# A helical minibinder against a PilZ domain-containing protein

Our starting design is a largely helical minibinder of 92 residues, and the prediction cannot settle on how it sits against its target. That target is a PilZ domain-containing protein from Bacillaceae, and the sequence here may be just one domain of it.

Target: MYYKRNESYRFVFHQPVAGKLTRSETYSKVTTDVEVLDVSNQGAKLFCPNTVNLKKHTNIFLSFRLNTALFQAAGVIVWIKKYPRSCELGVHLNTDEEYKESMTRELKQIAKKATKNK

Starting binder: QSARERFLAAAERAGGNPAAFLRFLLTVLEEIAAEEEGEDPEVAALIRRLIEKIREKGGDLPEERHRYIMLEIDDPNADYREMYEVLLDYLQ

Backbone model:
């Protein structure tokens, strides 16, 4: 969990958040179930638990919920780490100020609840 | 340079390490306290209490509290008077 120059703070979930990753293929849209491992205001790290053939620079649409709030953003795969039956994806998300404000609000609720459980 | 910009710089230098963040924040807090002495002595006093507590605790900020503080620093709408109070409460 690190804060880096010129990047928003990345929040790493203790329990991954269910999400849906959609991409366009020549004749259809393909939606894949993913786990959101961490998020920032402009990005996310995803885990894909199957052998989906995803490539760097693919345009995608990501959808997930934090608490009861729905987050949706178009983006692009910027890196892939492949494993025998799964992969991890780094995505850059095209987000606006409302997305960023909502993200901060929801993450603060999650983090504050965790401080009270300690 | 605003309190937010200075806090963000300290957080960036710290690279996600809570102890490093508090160490870098000490210099920031001394500067802000000096500036606030002439503008809002109550805030300056609050910051000086925080400085004392950081020095006493040696930079111990539990992980979940650090995560919350990082999110507050990243929030452009954060109230920095409240930030000093939250930090005072969060440092054990």
């Amino acid at each position: 969990m690190y804060y880096k120059r010129n990047e928003s703070y990345r929040f790493v979930f203790h329990q991954p958040v269910a999400g849906k990753l959609t991409r366009s293929e020549t004749y259809s849209k393909v939606t894949t179930d993913v786990e959101v491992l961490d998020v920032s205001n402009q990005g996310a790290k995803l885990f894909c638990p199957n052998t989906v053939n995803l490539k760097k620079h693919t345009n995608i649409f990501l959808s997930f919920r934090l608490n009861t709030a729905l987050f949706q953003a178009a983006g692009v795969i910027v890196w892939i780490k492949k494993y025998p039956r799964s992969c991890e994806l780094g995505v850059h998300l095209n987000t606006d100020e409302e997305y960023k404000e909502s993200m901060t609000r929801e993450l603060k609720q999650i983090a504050k609840k965790a401080t009270k459980n300690k | 340079q605003s309190a937010r910009e200075r806090f963000l710089a300290a957080a960036e230098r710290a690279g996600g390490n809570p102890a490093a963040f508090l160490r870098f924040l000490l210099t920031v807090l001394e500067e802000i306290a000096a500036e606030e002495e002439g503008e809002d002595p109550e805030v300056a006093a609050l910051i000086r209490r925080l400085i004392e507590k950081i020095r006493e605790k040696g930079g111990d900020l539990p992980e979940e509290r650090h995560r919350y503080i990082m999110l507050e620093i990243d929030d452009p709408n954060a109230d920095y008077r409240e930030m000093y109070e939250v930090l005072l409460d969060y440092l054990q």

All structures and binding outcomes come from computation, and none has been checked by experiment. Each round makes one mutation in the reference, meaning the best design so far, which at first is the starting binder.

## The binder's fourth helix

Round 1 makes E72K, reversing a charge on helix 4. With the binder's placement uncertain, E72 has no known partner. The mutant is predicted to underperform the reference. Its placement is also uncertain, so we have no contacts to explain the loss.

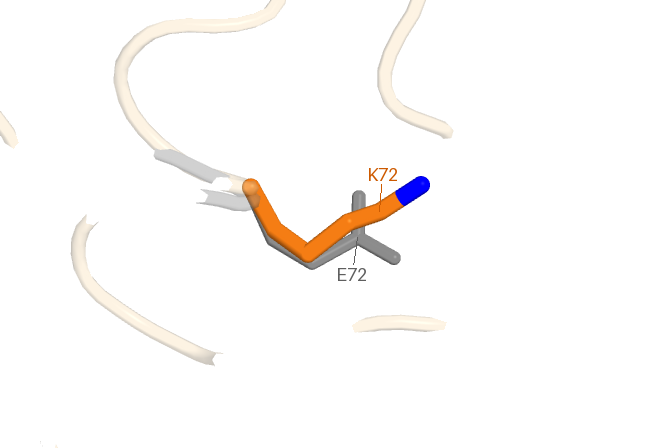
E72K with the old binder laid onto the new pose, the old side chain gray and the new one orange; target residues, blue in these close-ups, are too distant to appear. Only one of the repeated predictions is pictured each time, with dashes for its possible hydrogen bonds; the text counts only contacts that most of the models share.

Round 2 makes E64P, at another glutamate with no assignable contacts. If we introduce this proline, we see looser predicted binding. The pose stays unresolved. Proline lacks a backbone NH and can disturb a helix, but that is only a possible cause here.

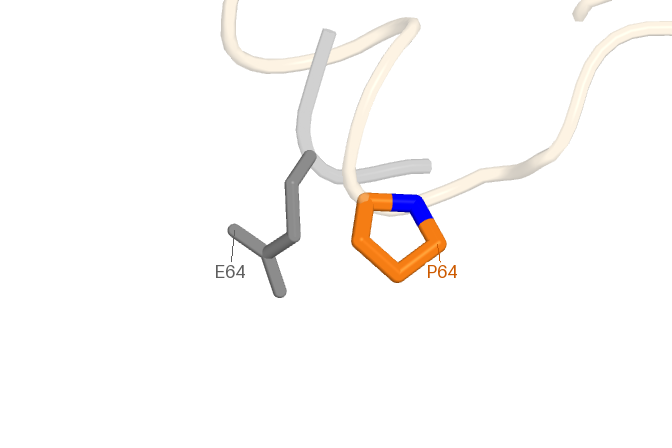
E64P, with the old binder laid onto the new pose and no target residue near enough to draw.

Round 3 makes R67I, exchanging an arginine whose partners are unknown for a branched hydrophobic residue. This gives a compromised predicted affinity. No dependable pose emerges to show why.

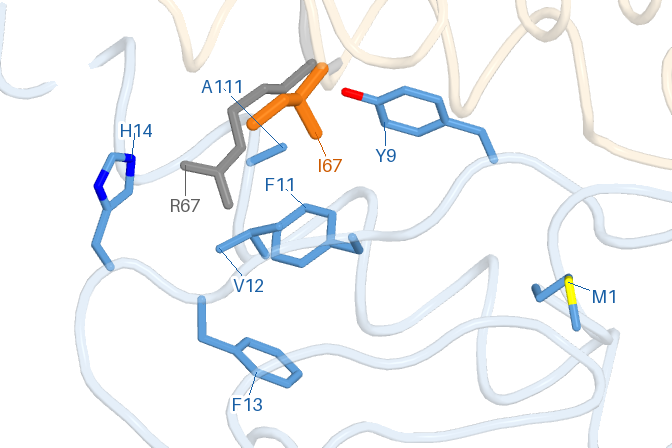
R67I, shown with target residues including Y9, F11 and V12.

Round 4 makes L71W, putting a large aromatic ring in place of a leucine we cannot yet locate on the target. The binder underperforms the reference in the prediction. It still has no settled position, which leaves the cause open.

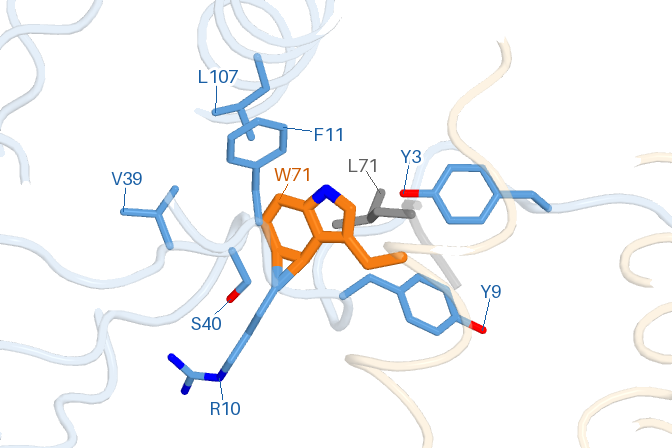
L71W, with the old binder laid onto the new pose near target residues including Y9, F11 and L107.

Round 5 makes E64R, turning that still unplaced glutamate into a positive residue. Modelled binding is looser, and again there is no trustworthy interface to inspect.

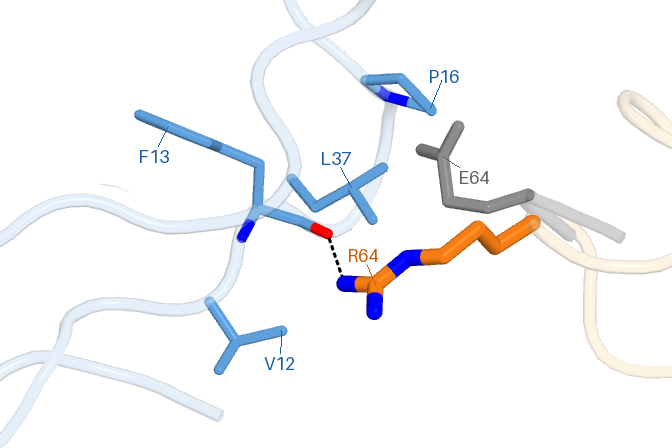
E64R, with the old binder laid onto the new pose beside target V12, F13, P16 and L37.

Round 6 makes R67Q, replacing the arginine, still without defined contacts, with a neutral amide. Predicted affinity is greatly improved, and this mutant becomes the reference.

We now have a credible pose. Q67 lies against the target's Y9, F11 and V12, and it hydrogen bonds to Y9 and to the backbone of V12. Removing the positive charge cannot be the whole explanation, since isoleucine does that too. More likely, glutamine has the reach and the polar groups to pair with this loop, whose backbone offers hydrogen bonds that isoleucine's side chain cannot make.

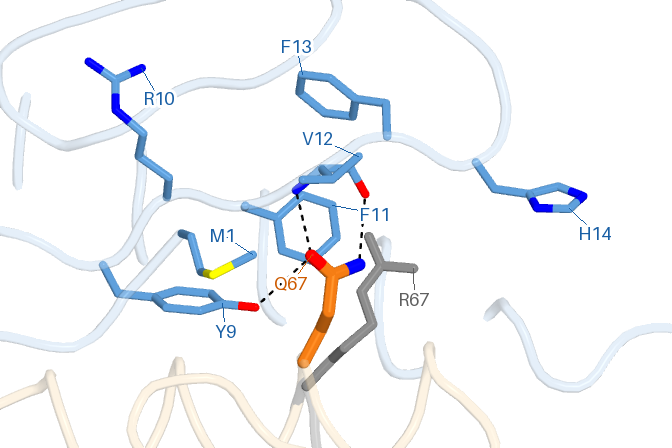
R67Q, shown with target residues including Y9, R10, F11 and V12.

## Where helix 4 meets the target's loop and helix

Round 7 makes L71Q. In the reference, L71 nestles between Y9 and F11 of the target's N-terminal loop and L107 and K108 of its C-terminal helix. The mutant is predicted to fall far short of the reference. The defined pose disappears, probably because a polar amide is poorly suited to this largely hydrophobic patch. The residue that serves well at position 67 does not transfer to a site one turn away.

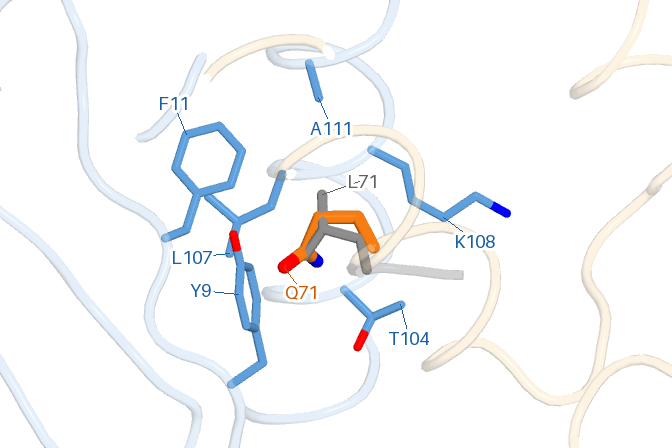
L71Q among target residues including Y9, F11, L107 and K108.

Round 8 makes R65Y, where the arginine rests against the target's T115. With tyrosine we see tighter predicted binding, and R65Y is carried forward.

Y65 touches the same threonine, so the changes in contacts lie elsewhere. The binder's E64, H66 and Y90 now reach the target's K118, M1 and K116, respectively, while Q67 gives up its packing against Y9 and V12. Removing a positive charge near the target's lysine-rich tail may let the binder settle closer to it.

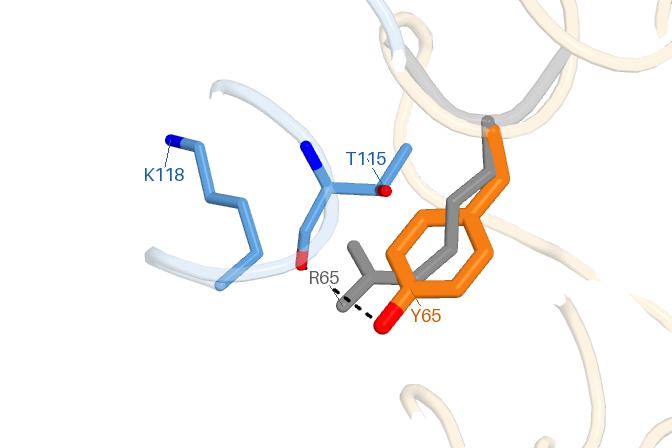
R65Y beside target T115 and K118.

## Helix 2 and the loop after helix 4

Round 9 makes I32V, trimming one carbon from a helix 2 residue that has no consistent contact with the target. Predicted affinity is improved, and the valine joins the reference. V32 does not engage the target either, although the binder's E64 gains contact with target H14. A small adjustment within the binder could be responsible, but the contacts do not establish it.

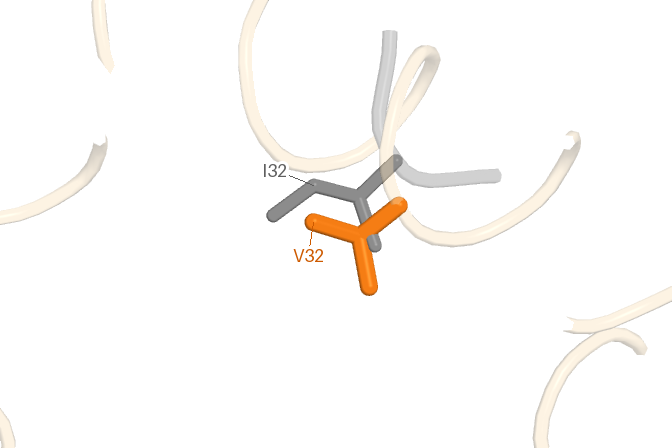
I32V, with no target residue close enough to draw.

Round 10 makes D75H in the loop after helix 4. D75 touches the target's T104 and K108 and forms a salt bridge with that lysine. The mutant underperforms the reference by a wide predicted margin, and it can no longer be placed reliably. Histidine is bulkier and mostly neutral, so the likely cause is the lost charge pairing, perhaps together with crowding.

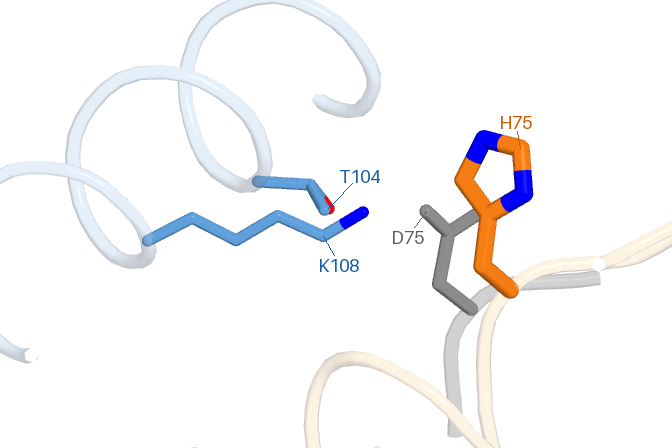
D75H beside target T104 and K108.

Round 11 makes F24Y, adding a hydroxyl to a helix 2 ring that makes no lasting contact with the target. Modelled binding holds about steady, and the reference keeps its phenylalanine. Y24 also stays out of the interface, which fits a conservative change having little effect.

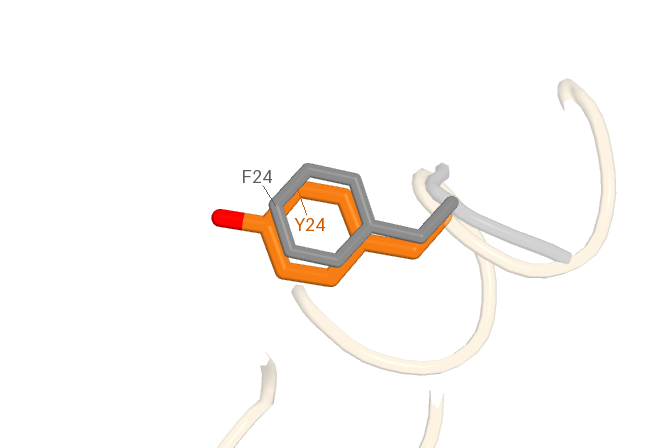
F24Y, with no target residue within drawing range.

Round 12 makes F21R, also on helix 2, where the phenylalanine only grazes the target's M1. The arginine gives a compromised predicted affinity.

R21 finds no regular partner, and the binder shifts. Its E12 gains a salt bridge with target R10, but its L8 leaves target Y3, its P62 leaves target K118, and its E64 loses a hydrogen bond to target H14. F21 may help support the binder's fold, so that putting a charge there disturbs contacts some distance away.

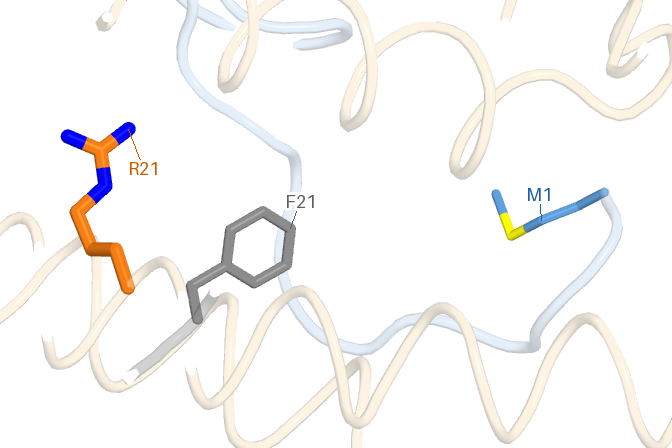
F21R near target M1.

## The two ends of helix 4

Round 13 makes E64D, which keeps the charge and shortens the side chain. E64 touches the target's H14, A114, T115 and K118. It hydrogen bonds to H14, uses its own backbone to bond with T115, and forms a salt bridge with K118. The mutant is predicted to underperform the reference.

D64 keeps H14 and A114 but loses T115 and K118. The binder's P62 also parts from target K118, and new contacts from its Q67 and Y90 do not make up the difference. Aspartate seems too short to hold the target's tail.

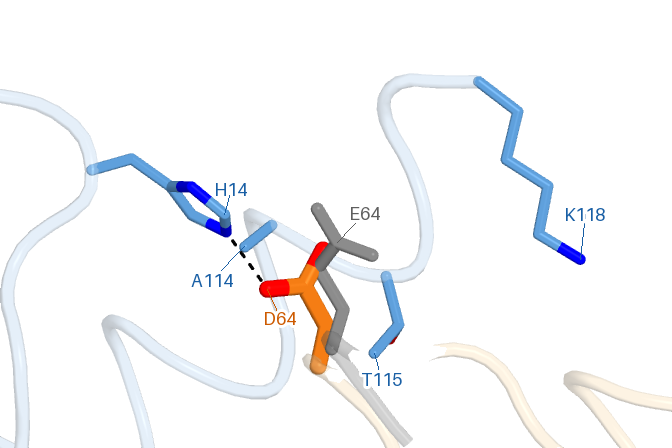
E64D with target H14, A114, T115 and K118.

Round 14 makes E63F, at a neighboring glutamate that has no stable partner on the target. If we introduce the ring, we see tighter predicted binding, and this design becomes the reference.

F63 lies against the target's M1. The binder's Q67 regains its packing with target Y9, while its E64 lets go of target H14. Methionine pairs well with aromatic rings, so the gain plausibly comes from replacing an unused charge with a hydrophobic contact.

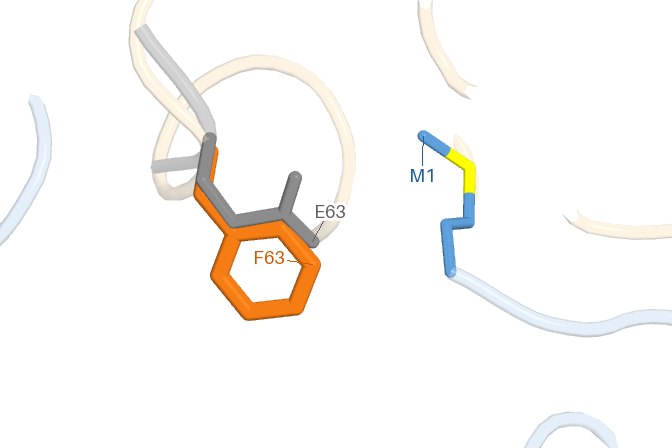
E63F beside target M1.

Round 15 makes D74Q at the far end of the helix. D74 touches the target's Y9 and hydrogen bonds to its backbone. Predicted affinity is severely compromised.

Q74 keeps both interactions and even adds contact with target Y3, and the binder's Y90 gains a hydrogen bond to the backbone of target K112. However, L71 loses target Y9, P62 loses target K118, and E64 loses its backbone bond to target T115. The longer, neutral side chain may satisfy its local partner while nudging the rest of the helix out of place.

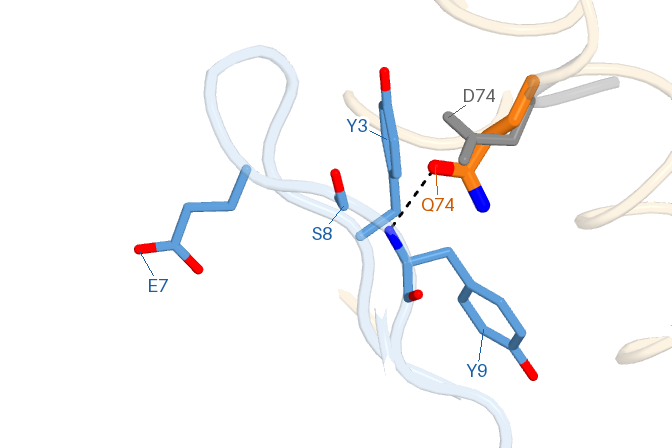
D74Q with target Y3, E7, S8 and Y9.

## The central patch and the flanks

Round 16 makes L71F, an aromatic replacement for the leucine seated among the target's Y9, F11, L107 and K108. The binder performs far below the reference in the prediction and loses its defined pose.

Hydrophobicity alone is evidently not enough. Phenylalanine and glutamine both fail here, and tryptophan is unfavorable in the starting design, which suggests that the site needs leucine's size and shape as well as its nonpolar surface.

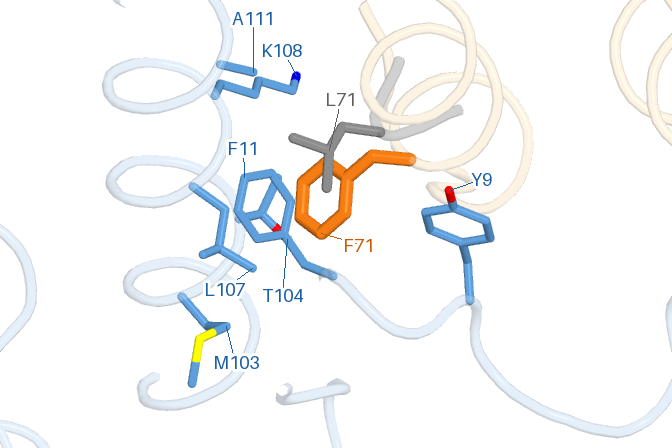
L71F among target residues including Y9, F11, L107 and K108.

Round 17 makes E64N. In the current reference, E64 touches the target's A114, T115 and K118, with the backbone bond to T115 and the salt bridge to K118. With asparagine, modelled binding is much looser.

N64 retains only A114, and the binder's D74 loses its hydrogen bond to the backbone of target Y9. Being both shorter and uncharged, asparagine probably has little means of holding the lysine.

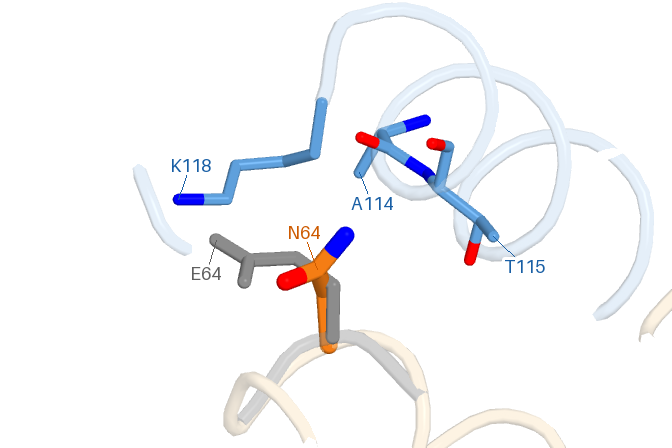
E64N with target A114, T115 and K118.

Round 18 makes L8K on helix 1, where the leucine leans on the target's Y3. The lysine gives a sharply reduced predicted affinity.

K8 still touches Y3, and the binder's P62 loses target K118, changes that hardly explain so large a drop. An added positive charge may be unwelcome near the target's basic N-terminal segment, or the leucine may help keep helix 1 in position.

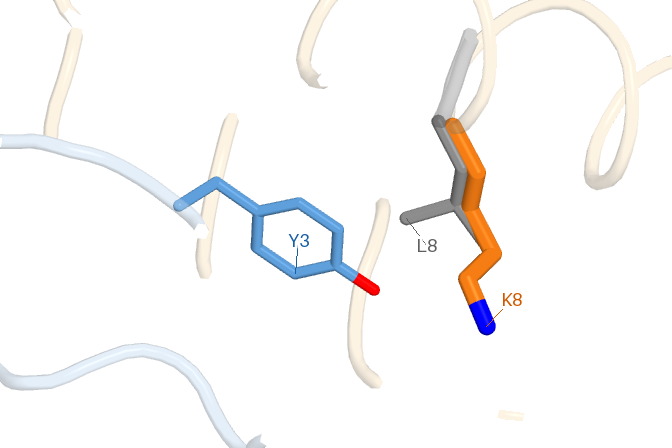
L8K beside target Y3.

Round 19 makes E64Q, preserving the length of the glutamate that contacts target A114, T115 and K118 while removing its charge. The mutant is predicted to underperform the reference badly.

Q64 still touches A114 and T115, but the salt bridge and the backbone bond are gone. The binder's P62 also loses target K118, and a new hydrogen bond from its Y90 to target T115 does not compensate. Taken with aspartate and asparagine, this suggests that position 64 needs both reach and negative charge. Proline and arginine, tried before there was a defined pose, are consistent with that reading.

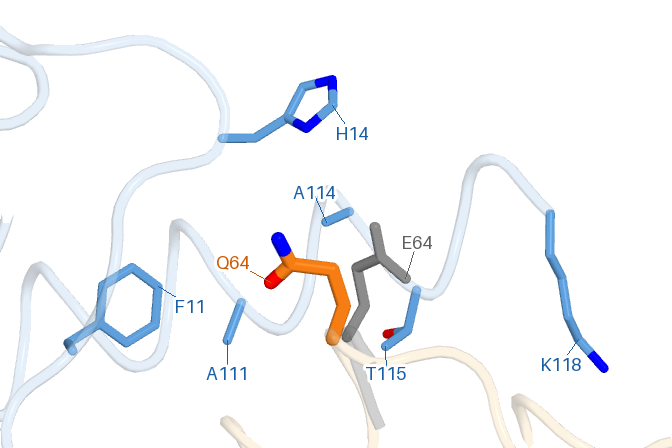
E64Q with target residues including A114, T115 and K118.

## The whole interface

The best design is the reference from round 14, which carries I32V, E63F, R65Y and R67Q. It has a confidently modelled interface and is predicted to bind far better than the starting design.

Final binder: QSARERFLAAAERAGGNPAAFLRFLLTVLEEVAAEEEGEDPEVAALIRRLIEKIREKGGDLPFEYHQYIMLEIDDPNADYREMYEVLLDYLQ

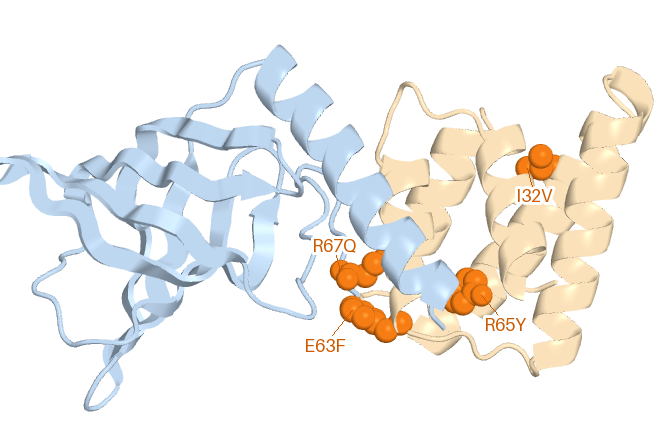
The final complex, with the target pale blue, the binder pale orange and the side chains that differ from the start as orange spheres.

The predictions favor a binder whose helix 4 spans the target's N-terminal loop and C-terminal helix. At the center, they favor glutamine at position 67, hydrogen bonding to target Y9 and the V12 backbone, and leucine at 71, fitted among target Y9, F11, L107 and K108. A short aspartate suits position 74, next to the backbone of target Y9.

Around this center, the preferred designs answer the target's lysines with acids: glutamate at 64 for K118 and aspartate at 75 for K108. The binder's E72 and E82 also form salt bridges, with target K108 and K112, and its E12 pairs with target R5, though none of these pairings is tested directly. At the edges, the predictions favor phenylalanine at 63 against target M1, tyrosine at 65 against target T115, and leucine at 8 against target Y3. Behind the interface, they prefer valine at 32 for reasons that remain unclear.

The changes to avoid, as far as these predictions go, are a polar or aromatic residue at 71, a shorter or uncharged side chain at 64, neutral and larger replacements for the aspartates at 74 and 75, and positive charge at 8, 21, 65 or 67.